# Side-chain swaps in a minibinder against an Algoriphagus lipoprotein

The target is a lipoprotein from the bacterium Algoriphagus, or possibly one domain of it, and the binder is a helical protein of 66 residues.

Target sequence: MNKFCCFLLTSLFALSSCTEAINPDKSDWEEWALTESFCNFCLNPGDVKTYDQTDTTYVYRFKKDSSFVKNIGDYVLSGKFQVEENNDNLFLLLNYDEESVLLSRDNPSNRQLIHTCFSGQEYFSWDSDGRLLGSWGACDGPTLIFEKTSDTQSIFF

Starting binder sequence: MSERERYLAELERILEAALEAARRKGKEENMRIRVPFARFMAQRASLEELRELIESMRRILERVLQ

Backbone model:
Amino acid sequence: MNKFCCFLLTSLFALSSCTEAINPDKSDWEEWALTESFCNFCLNPGDVKTYDQTDTTYVYRFKKDSSFVKNIGDYVLSGKFQVEENNDNLFLLLNYDEESVLLSRDNPSNRQLIHTCFSGQEYFSWDSDGRLLGSWGACDGPTLIFEKTSDTQSIFF
Amino acid sequence: MSERERYLAELERILEAALEAARRKGKEENMRIRVPFARFMAQRASLEELRELIESMRRILERVLQ
């Protein structure tokens, strides 16, 4: 008698665990990874080598609540994003939180973590192939190109 | 004319010069990608950031003219 009751309680706990594992975060994530970088009149041509997909993790994850998380090498940065139309162009704006800005300025690896022209602000546009072009190439940096790696429905459109 | 208006006018002059220089070298499209970004960032920039953007664009123009 007691043995059968114990099995039922164990099954209920197992079902709860399975239900929790099924649902978290999957509907909210859109992931983009660095796939190319090139020097288009950039100041330091060597900057392109640090963004080769094969050598460094460089990934953005965007959520429906307008937050993002960025993984670059061993670092995690975060902030908020918005999409803005300006003069018939569509821009993705990233505003990094204060902790992320401080980390980008002073981290143990002495590595640039936010590739943009203005401190704490990063912009993207979509090219004709639907890739994201980074804003650092608008000033002294190489053009960084990101491609979508998730199969999730777009959260931007 | 305000200081911001002078900086925006200077940025536009540099962008136009950079486009023309790139066009002469057959690289106009590469430079045109940069223009909407520069204009968008300039509209949102502080005066300090706008000055920095102008200096960056001057360096780019110098490299194109080489």

The site combines strands and loops. The target's strands present Phe91, Tyr123 and Leu133, bordered by the polar Glu84 and Asn86, and its loops supply Phe41, Phe118, Cys139 and Asp140. The binder meets this surface with its second and third helices.

All structures here are computer models of the complex, and all binding outcomes are predictions drawn from them, not measurements. Each candidate is made from the current lead, the best design so far, and compared with it.

## The strand edge and the Phe41 loop

The first candidate has tyrosine in place of the binder's Phe40, which packs against the target's Glu84, Asn86, Phe91, Leu93 and Tyr123, and alanine in place of Val64, which touches target Phe41. It scores above the starting design and becomes the current lead. Tyr40 keeps most of the packing and adds a hydrogen bond to Glu84, plausibly suiting this partly polar edge. Ala64 still reaches Phe41, and binder Met57 and Ile60 now meet target Ala138. Either swap could be responsible.

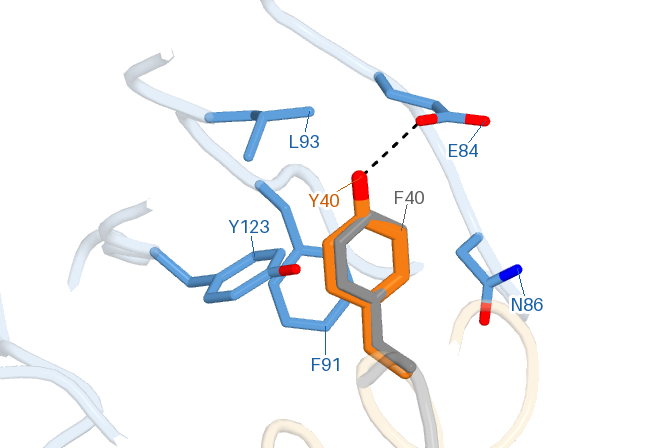
Tyrosine in place of binder Phe40, near target Glu84, Asn86 and Phe91, with the old side chain gray, the new one orange and target residues blue. Dashes in these pictures mark polar contacts in a single prediction; only those that persist from model to model count as bonds in the text.

Next, tyrosine replaces the binder's Arg44, which forms a salt bridge with target Glu84, and methionine replaces Ala64, beside target Phe41. Predicted binding is greatly reduced. Tyr44 only grazes Glu84, and although Met64 touches Phe41, binder Met57 and Ile60 leave target Ala138. Added bulk at either position may displace the third helix.

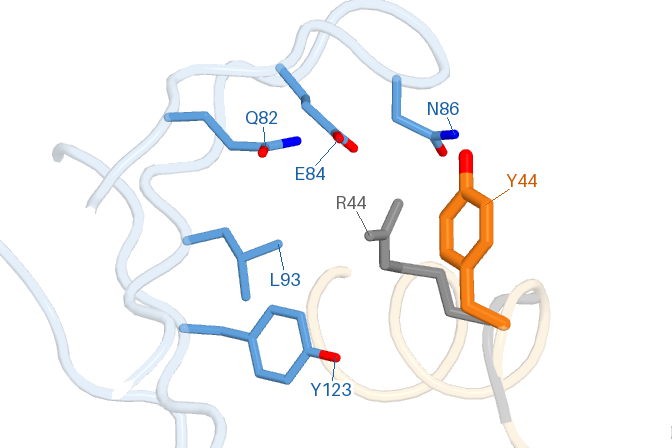
Tyrosine in place of binder Arg44, near target Glu84, Leu93 and Tyr123.

The binder's Arg63 bonds to the backbone of target Phe41, touches Cys42 and pairs with Asp140. A candidate with lysine here and isoleucine in place of Ala64, on Phe41, scores below the lead. Lys63 bonds to the Cys42 backbone but forms no salt bridge, and Ile64 stays on Phe41. Lysine may be unable to span both loops as arginine's broad tip does, or isoleucine may be too large.

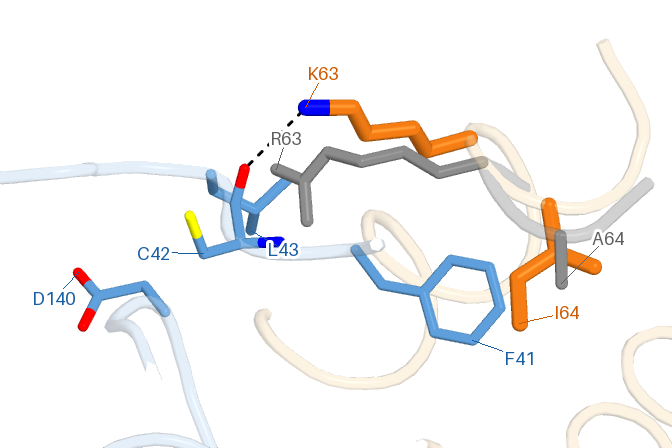
Lysine and isoleucine in place of binder Arg63 and Ala64, near target Phe41, Cys42 and Asp140.

## The strand face and its surroundings

The binder's Phe37 lies against the target's Phe91, Tyr123 to Ser125, and Leu133 to Ser135. Lysine takes its place, while leucine replaces Ala22, on target Phe41, and glutamine replaces Met57, on target Ala138. The candidate scores far below the lead. Leu22 keeps its contact and Gln57 bonds to the Ala138 backbone. Lys37 bonds to Ser125 and nearby backbone, but this probably does not repay the cost of burying a charge.

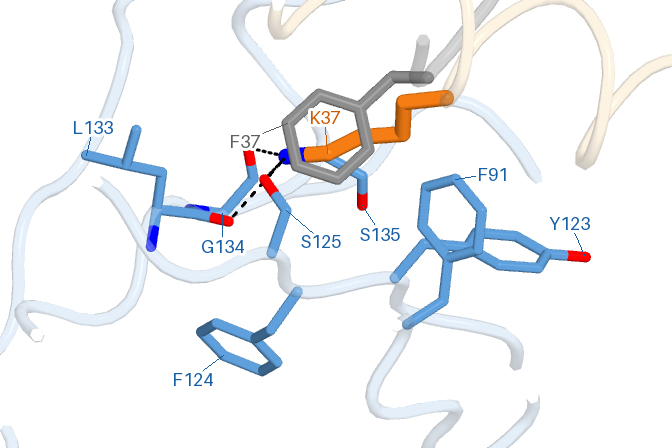
Lysine in place of binder Phe37, among target Phe91, Tyr123, Ser125 and Leu133.

Phenylalanine in place of the binder's Met41, which touches target Cys117, Phe118 and Tyr123, is combined with serine in place of Arg44, the partner of target Glu84. Predicted binding is reduced. The new ring misses Cys117, Ser44 makes no lasting contact, and binder Ala45 leaves Phe118. A rigid ring may fit here less well than flexible methionine, though the serine could contribute.

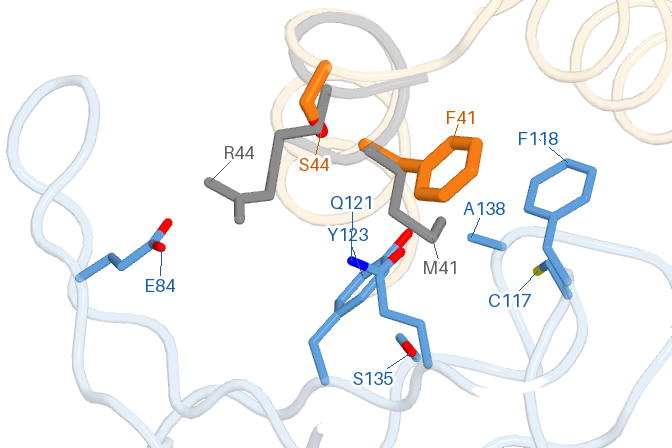
Phenylalanine and serine in place of binder Met41 and Arg44, near target Glu84, Cys117, Phe118 and Tyr123.

The following candidate has serine in place of the binder's Asn30, which touches target Phe38, Asn40 and Phe41, and methionine in place of Gln43, which bonds to target Asn86. It scores about level with the lead, which stays. Ser30 preserves a hydrogen bond to Asn40, while Met43 has no steady partner. The bond from Gln43 therefore seems dispensable.

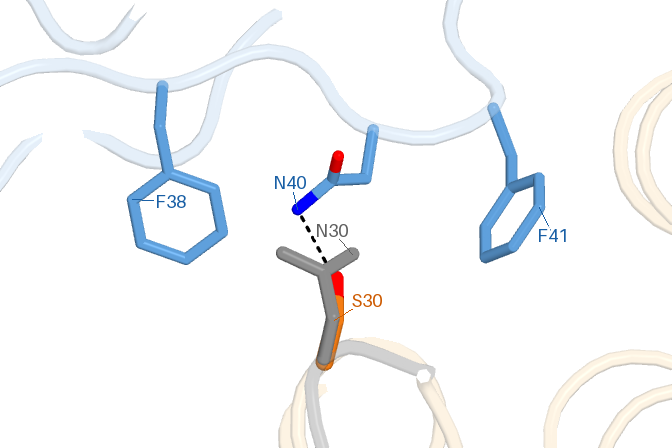
Serine in place of binder Asn30, near target Phe38, Asn40 and Phe41.

The binder's Met31 and Ile33 rest on target Phe41 and Phe38, respectively. With tryptophan in place of the first and methionine in place of the second, predicted binding is sharply reduced. Trp31 remains on Phe41 and Met33 meets target Leu133, but binder Arg34, Met57 and Ile60 all lose target Ala138. The large tryptophan may wedge the helices away, although its effect is not isolated.

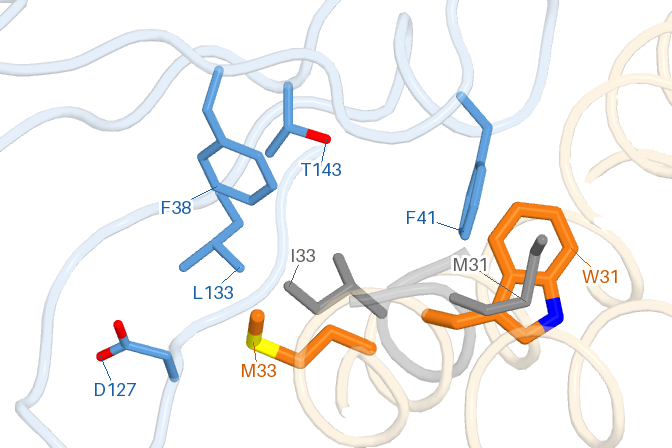
Tryptophan and methionine in place of binder Met31 and Ile33, near target Phe38, Phe41 and Leu133.

Lysine again replaces the binder's Phe37 on the strand face, now with arginine in place of Lys27, which touches target Asn40 and Phe41. This candidate scores well below the lead. Arg27 retains Phe41, while Lys37 bonds to target Ser125 but loses Phe91, Tyr123 and Leu133. Since both candidates with Lys37 fall steeply, a charge in this hydrophobic patch is the likelier cause.

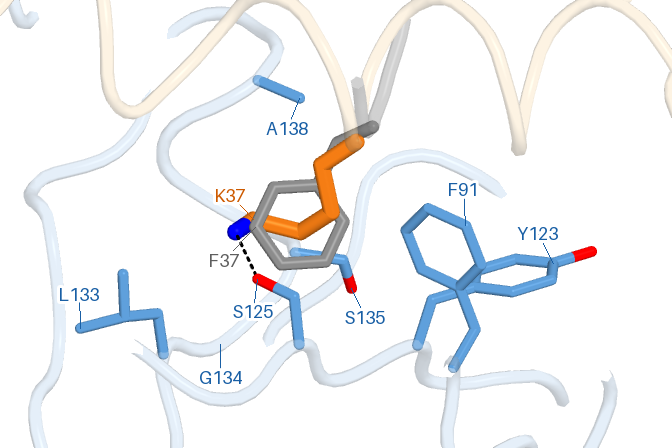
Lysine in place of binder Phe37, with target Phe91, Tyr123, Ser125 and Ser135 around it.

## Asn86, Phe118 and the Asp140 loop

Glutamate in place of the binder's Gln43, bonded to target Asn86, accompanies glutamine in place of Glu49, on target Phe118. Predicted binding is essentially unchanged, and neither swap is kept. Both new residues preserve the old contacts, suggesting that charge matters little when their shapes are conserved.

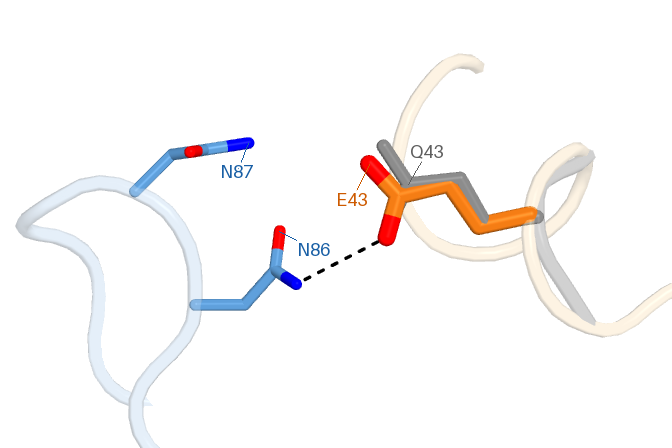
Glutamate in place of binder Gln43, near target Asn86 and Asn87.

Valines then replace the binder's Arg44, paired with target Glu84, and Ala45, on target Phe118. The candidate scores about the same as the lead and is set aside. Val45 stays on Phe118, while Val44 only brushes target Tyr123. Unless Val45 compensates, the salt bridge contributes little, so its loss alone is a doubtful explanation for the earlier declines.

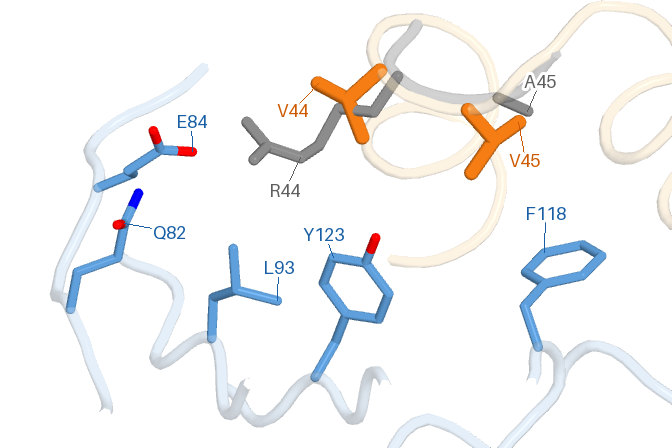
Valines in place of binder Arg44 and Ala45, near target Glu84, Phe118 and Tyr123.

Another candidate has methionine in place of the binder's Arg44, opposite target Glu84, and alanine in place of Ile60, which packs against target Ala138. It scores far below the lead. Met44 scarcely reaches target Tyr123, and Ala60 only skims target Phe41 and Cys139. Binder Met57 loses Ala138, and Arg63 loses target Cys42 and Asp140. Because position 44 has tolerated losing its salt bridge, the missing support of Ile60 is the stronger suspect.

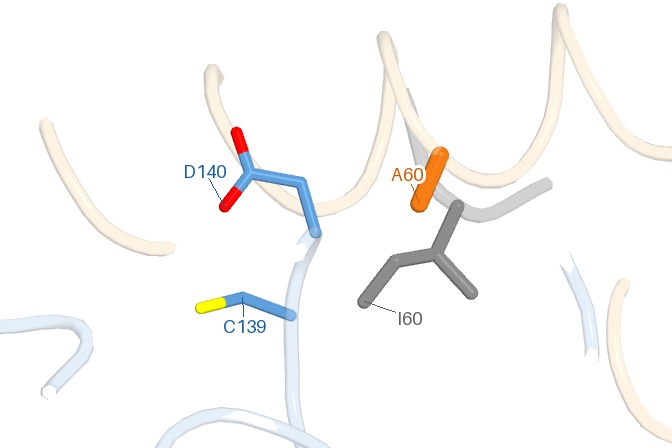
Alanine in place of binder Ile60, near target Cys139 and Asp140, with the old binder overlaid on the new pose.

## The second helix across the strands

Tyrosine replaces the binder's Phe37, on the target's Phe91 and neighboring strands, and arginine replaces Gln43, bonded to target Asn86. Predicted binding is much reduced. Arg43 hardly touches Asn86, but that bond has already seemed expendable. Tyr37 bonds to target Ser125 and nearby backbone, yet loses Tyr123, while the third helix leaves target Ala138. Accommodating the hydroxyl may shift the binder.

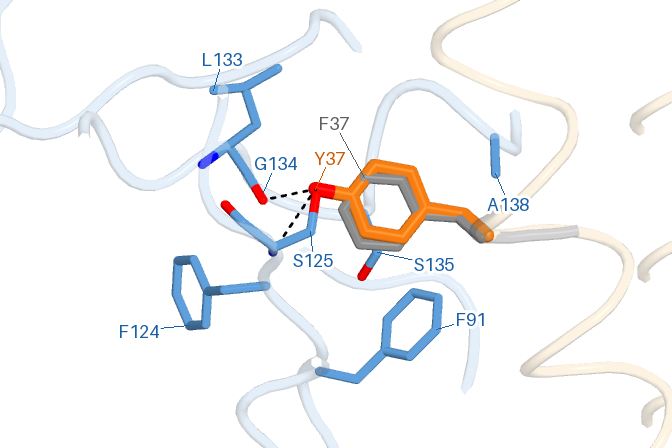
Tyrosine in place of binder Phe37, near target Phe91, Ser125 and Leu133.

The binder's Arg34 touches target Phe41, Gly137 and Ala138 and bonds to the Gly137 backbone, while Pro36 touches target Phe91. With lysine in place of Arg34 and methionine in place of Pro36, predicted binding is improved, and both swaps pass into the new lead. Lys34 bonds to the backbones of target Asn40 and Gly137. Met36 spreads over target Asn89, Phe91 and Ser125, and binder Ile33 meets target Leu133. Wider packing, a helix relieved of proline and the added backbone bond could each help.

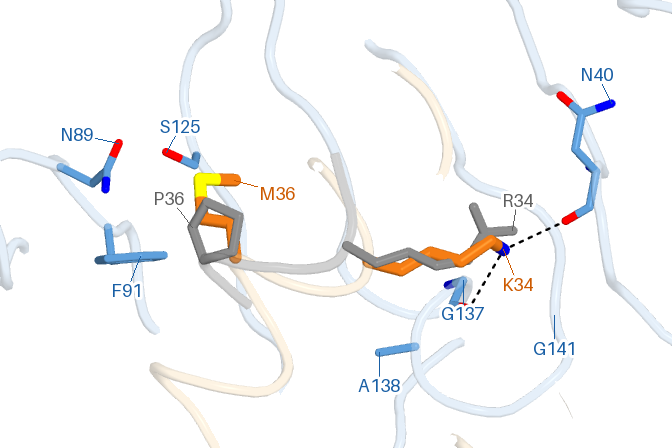
Lysine and methionine in place of binder Arg34 and Pro36, near target Asn40, Asn89, Phe91 and Gly137.

Next come leucine in place of the binder's Tyr40 and valine in place of Arg44, both partners of target Glu84, with arginine in place of Ala64, on target Phe41. The candidate scores far below the lead. Leu40 keeps some packing, but neither it nor Val44 engages Glu84. Arg64 bonds to the backbone of target Cys42, and binder Lys34 loses its bond to target Asn40. Leaving Glu84 unpartnered may be costly, as may enlarging position 64.

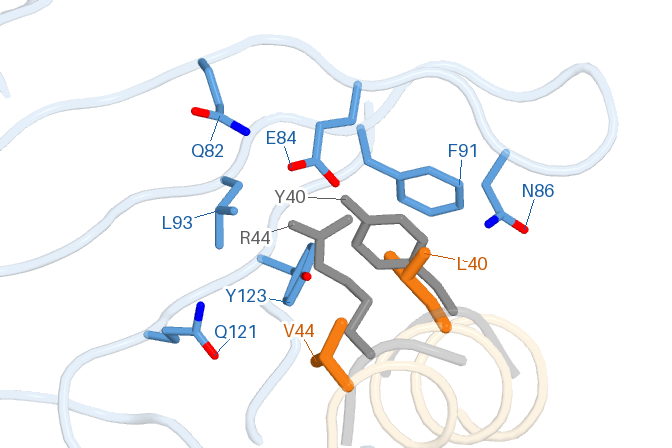
Leucine and valine in place of binder Tyr40 and Arg44, near target Glu84, Asn86 and Phe91.

Histidine then replaces the binder's Tyr40, bonded to target Glu84. Glycine also replaces Ala42, which has no steady target contact, and glutamine replaces Glu49, on target Phe118. This candidate scores above the lead and succeeds it, with all three swaps. His40 bonds to both Glu84 and Asn86 while packing on target Phe91 and Tyr123, so a polar ring seems well suited here. Gln49 adds a bond to target Gln121, and Gly42 stays out of contact. Gln49 appeared earlier without a gain, which points toward histidine without isolating it.

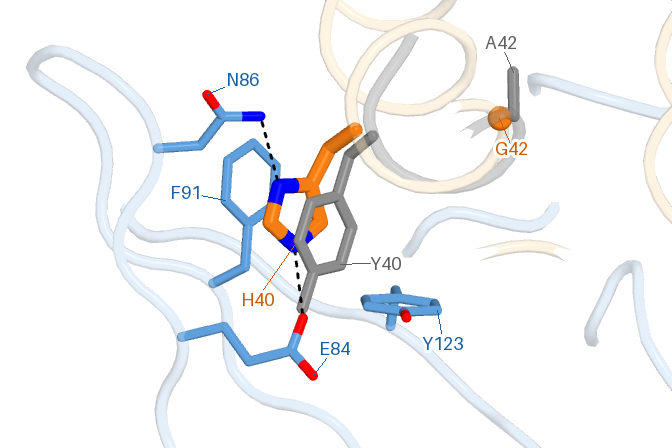
Histidine and glycine in place of binder Tyr40 and Ala42, near target Glu84, Asn86, Phe91 and Tyr123.

## The strand face and the flanking loops

Leucine in place of the binder's Phe37, on the strand face, is paired with aspartate in place of Arg59, which forms a salt bridge with target Asp140. Predicted binding is about unchanged, and the lead stands. Leu37 retains target Phe91 and Tyr123, though not Leu133, suggesting that nonpolar character matters more than aromaticity. Asp59 brings a like charge near Asp140 with no evident penalty, perhaps because this position is exposed to water.

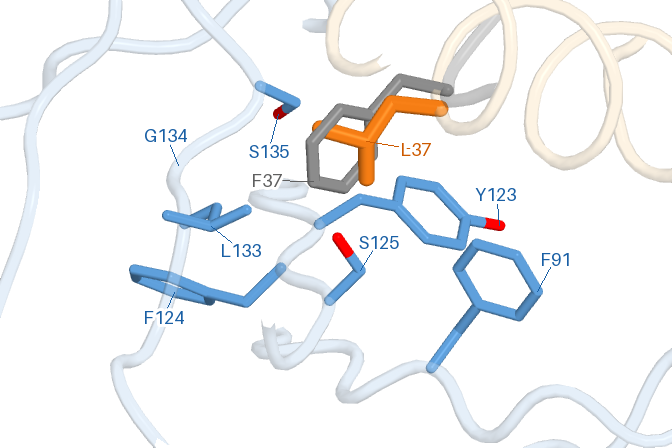
Leucine in place of binder Phe37, among target Phe91, Tyr123, Phe124 and Leu133.

Tyrosines replace the binder's Phe37, on the strand face, and His40, bonded to target Glu84 and Asn86, while valine replaces Gln49, which contacts target Phe118 and Gln121. The candidate scores well below the lead. The bonds from these positions to Asn86 and Gln121 disappear, and Tyr37 again bonds to target Ser125 and nearby backbone. Tyr40 served in earlier leads, whereas both candidates with Tyr37 fall steeply, making its buried hydroxyl the main suspect.

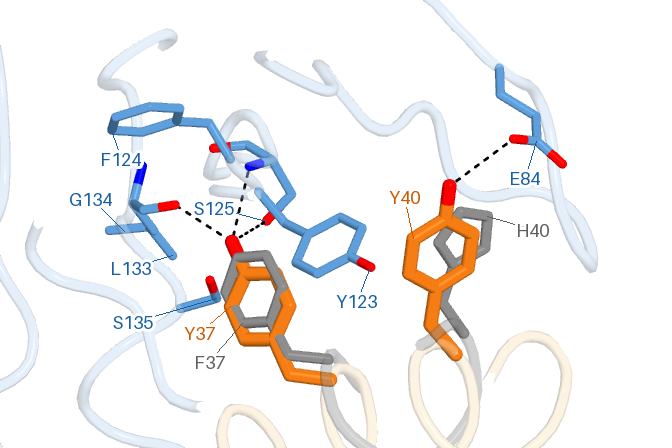
Tyrosines in place of binder Phe37 and His40, near target Glu84, Tyr123, Ser125 and Leu133.

Glutamate takes the place of the binder's His40, between target Glu84 and Asn86, valine that of Ser56, on target Cys139, and arginine that of Ile60, on target Ala138. Predicted binding is greatly reduced. Glu40 still bonds to Asn86 but sets a negative charge beside Glu84. Val56 keeps its contact, while Arg60 trades Ala138 packing for backbone bonds and binder Arg63 loses target Asp140. Charge repulsion and disruption around position 60 are both plausible causes.

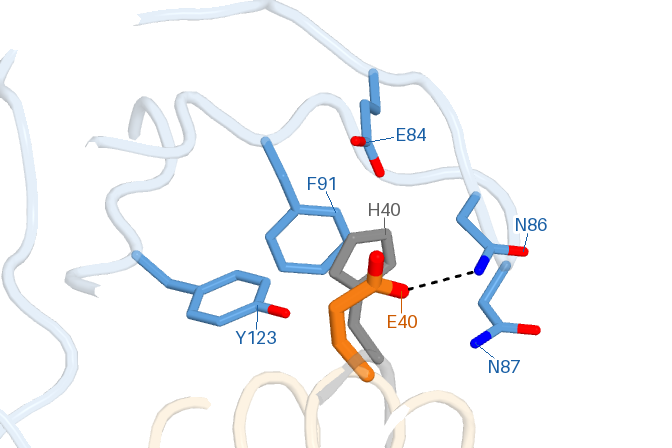
Glutamate in place of binder His40, near target Glu84, Asn86 and Phe91.

Glutamate in place of the binder's Lys27, on target Phe41, comes with valine in place of Ile33, on target Leu133. The candidate scores about even with the lead and is not adopted. Both contacts persist, and Glu27 adds a bond to target Asn40. Position 27 apparently accepts either charge, and position 33 a smaller hydrophobic residue.

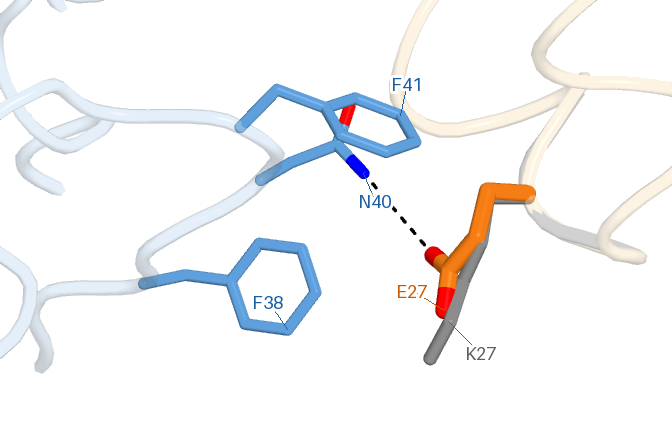
Glutamate in place of binder Lys27, near target Phe38, Asn40 and Phe41.

## The interface as a whole

The best design carries Lys34, Met36, His40, Gly42, Gln49 and Ala64. It scores far above the starting binder, and its interface is predicted with confidence.

Final binder sequence: MSERERYLAELERILEAALEAARRKGKEENMRIKVMFARHMGQRASLEQLRELIESMRRILERALQ

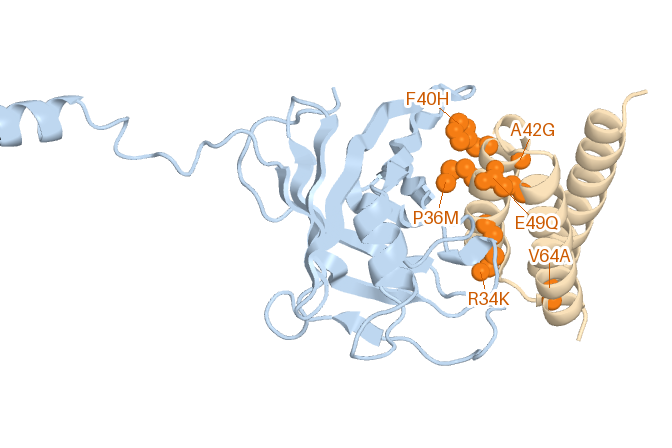
The final complex, with the target pale blue, the binder pale orange and side chains that differ from the start as orange spheres.

Because swaps always come in groups, the preferences at single positions remain inferences. On the strands, the predictions favor a nonpolar residue at binder position 37, phenylalanine or leucine, against target Phe91 and Tyr123, with methionines at 36 and 41 on either side. At binder position 40 they favor a ring that can hydrogen bond to target Glu84, especially histidine, which also reaches Asn86.

Along the loops, they favor binder Lys34 against the target backbone, Met57 and Ile60 on target Ala138, Arg63 reaching Asp140, and a small residue at 64 beside target Phe41. Binder positions 27, 30, 43 and 59 appear more permissive, and the salt bridge from 44 may be optional.

The predictions disfavor lysine or tyrosine at binder position 37, leucine or glutamate at 40, alanine or arginine at 60, and added bulk at 31 or 64. Above all, they favor preserving hydrophobic packing on this target, and adding hydrogen bonds only where that packing survives.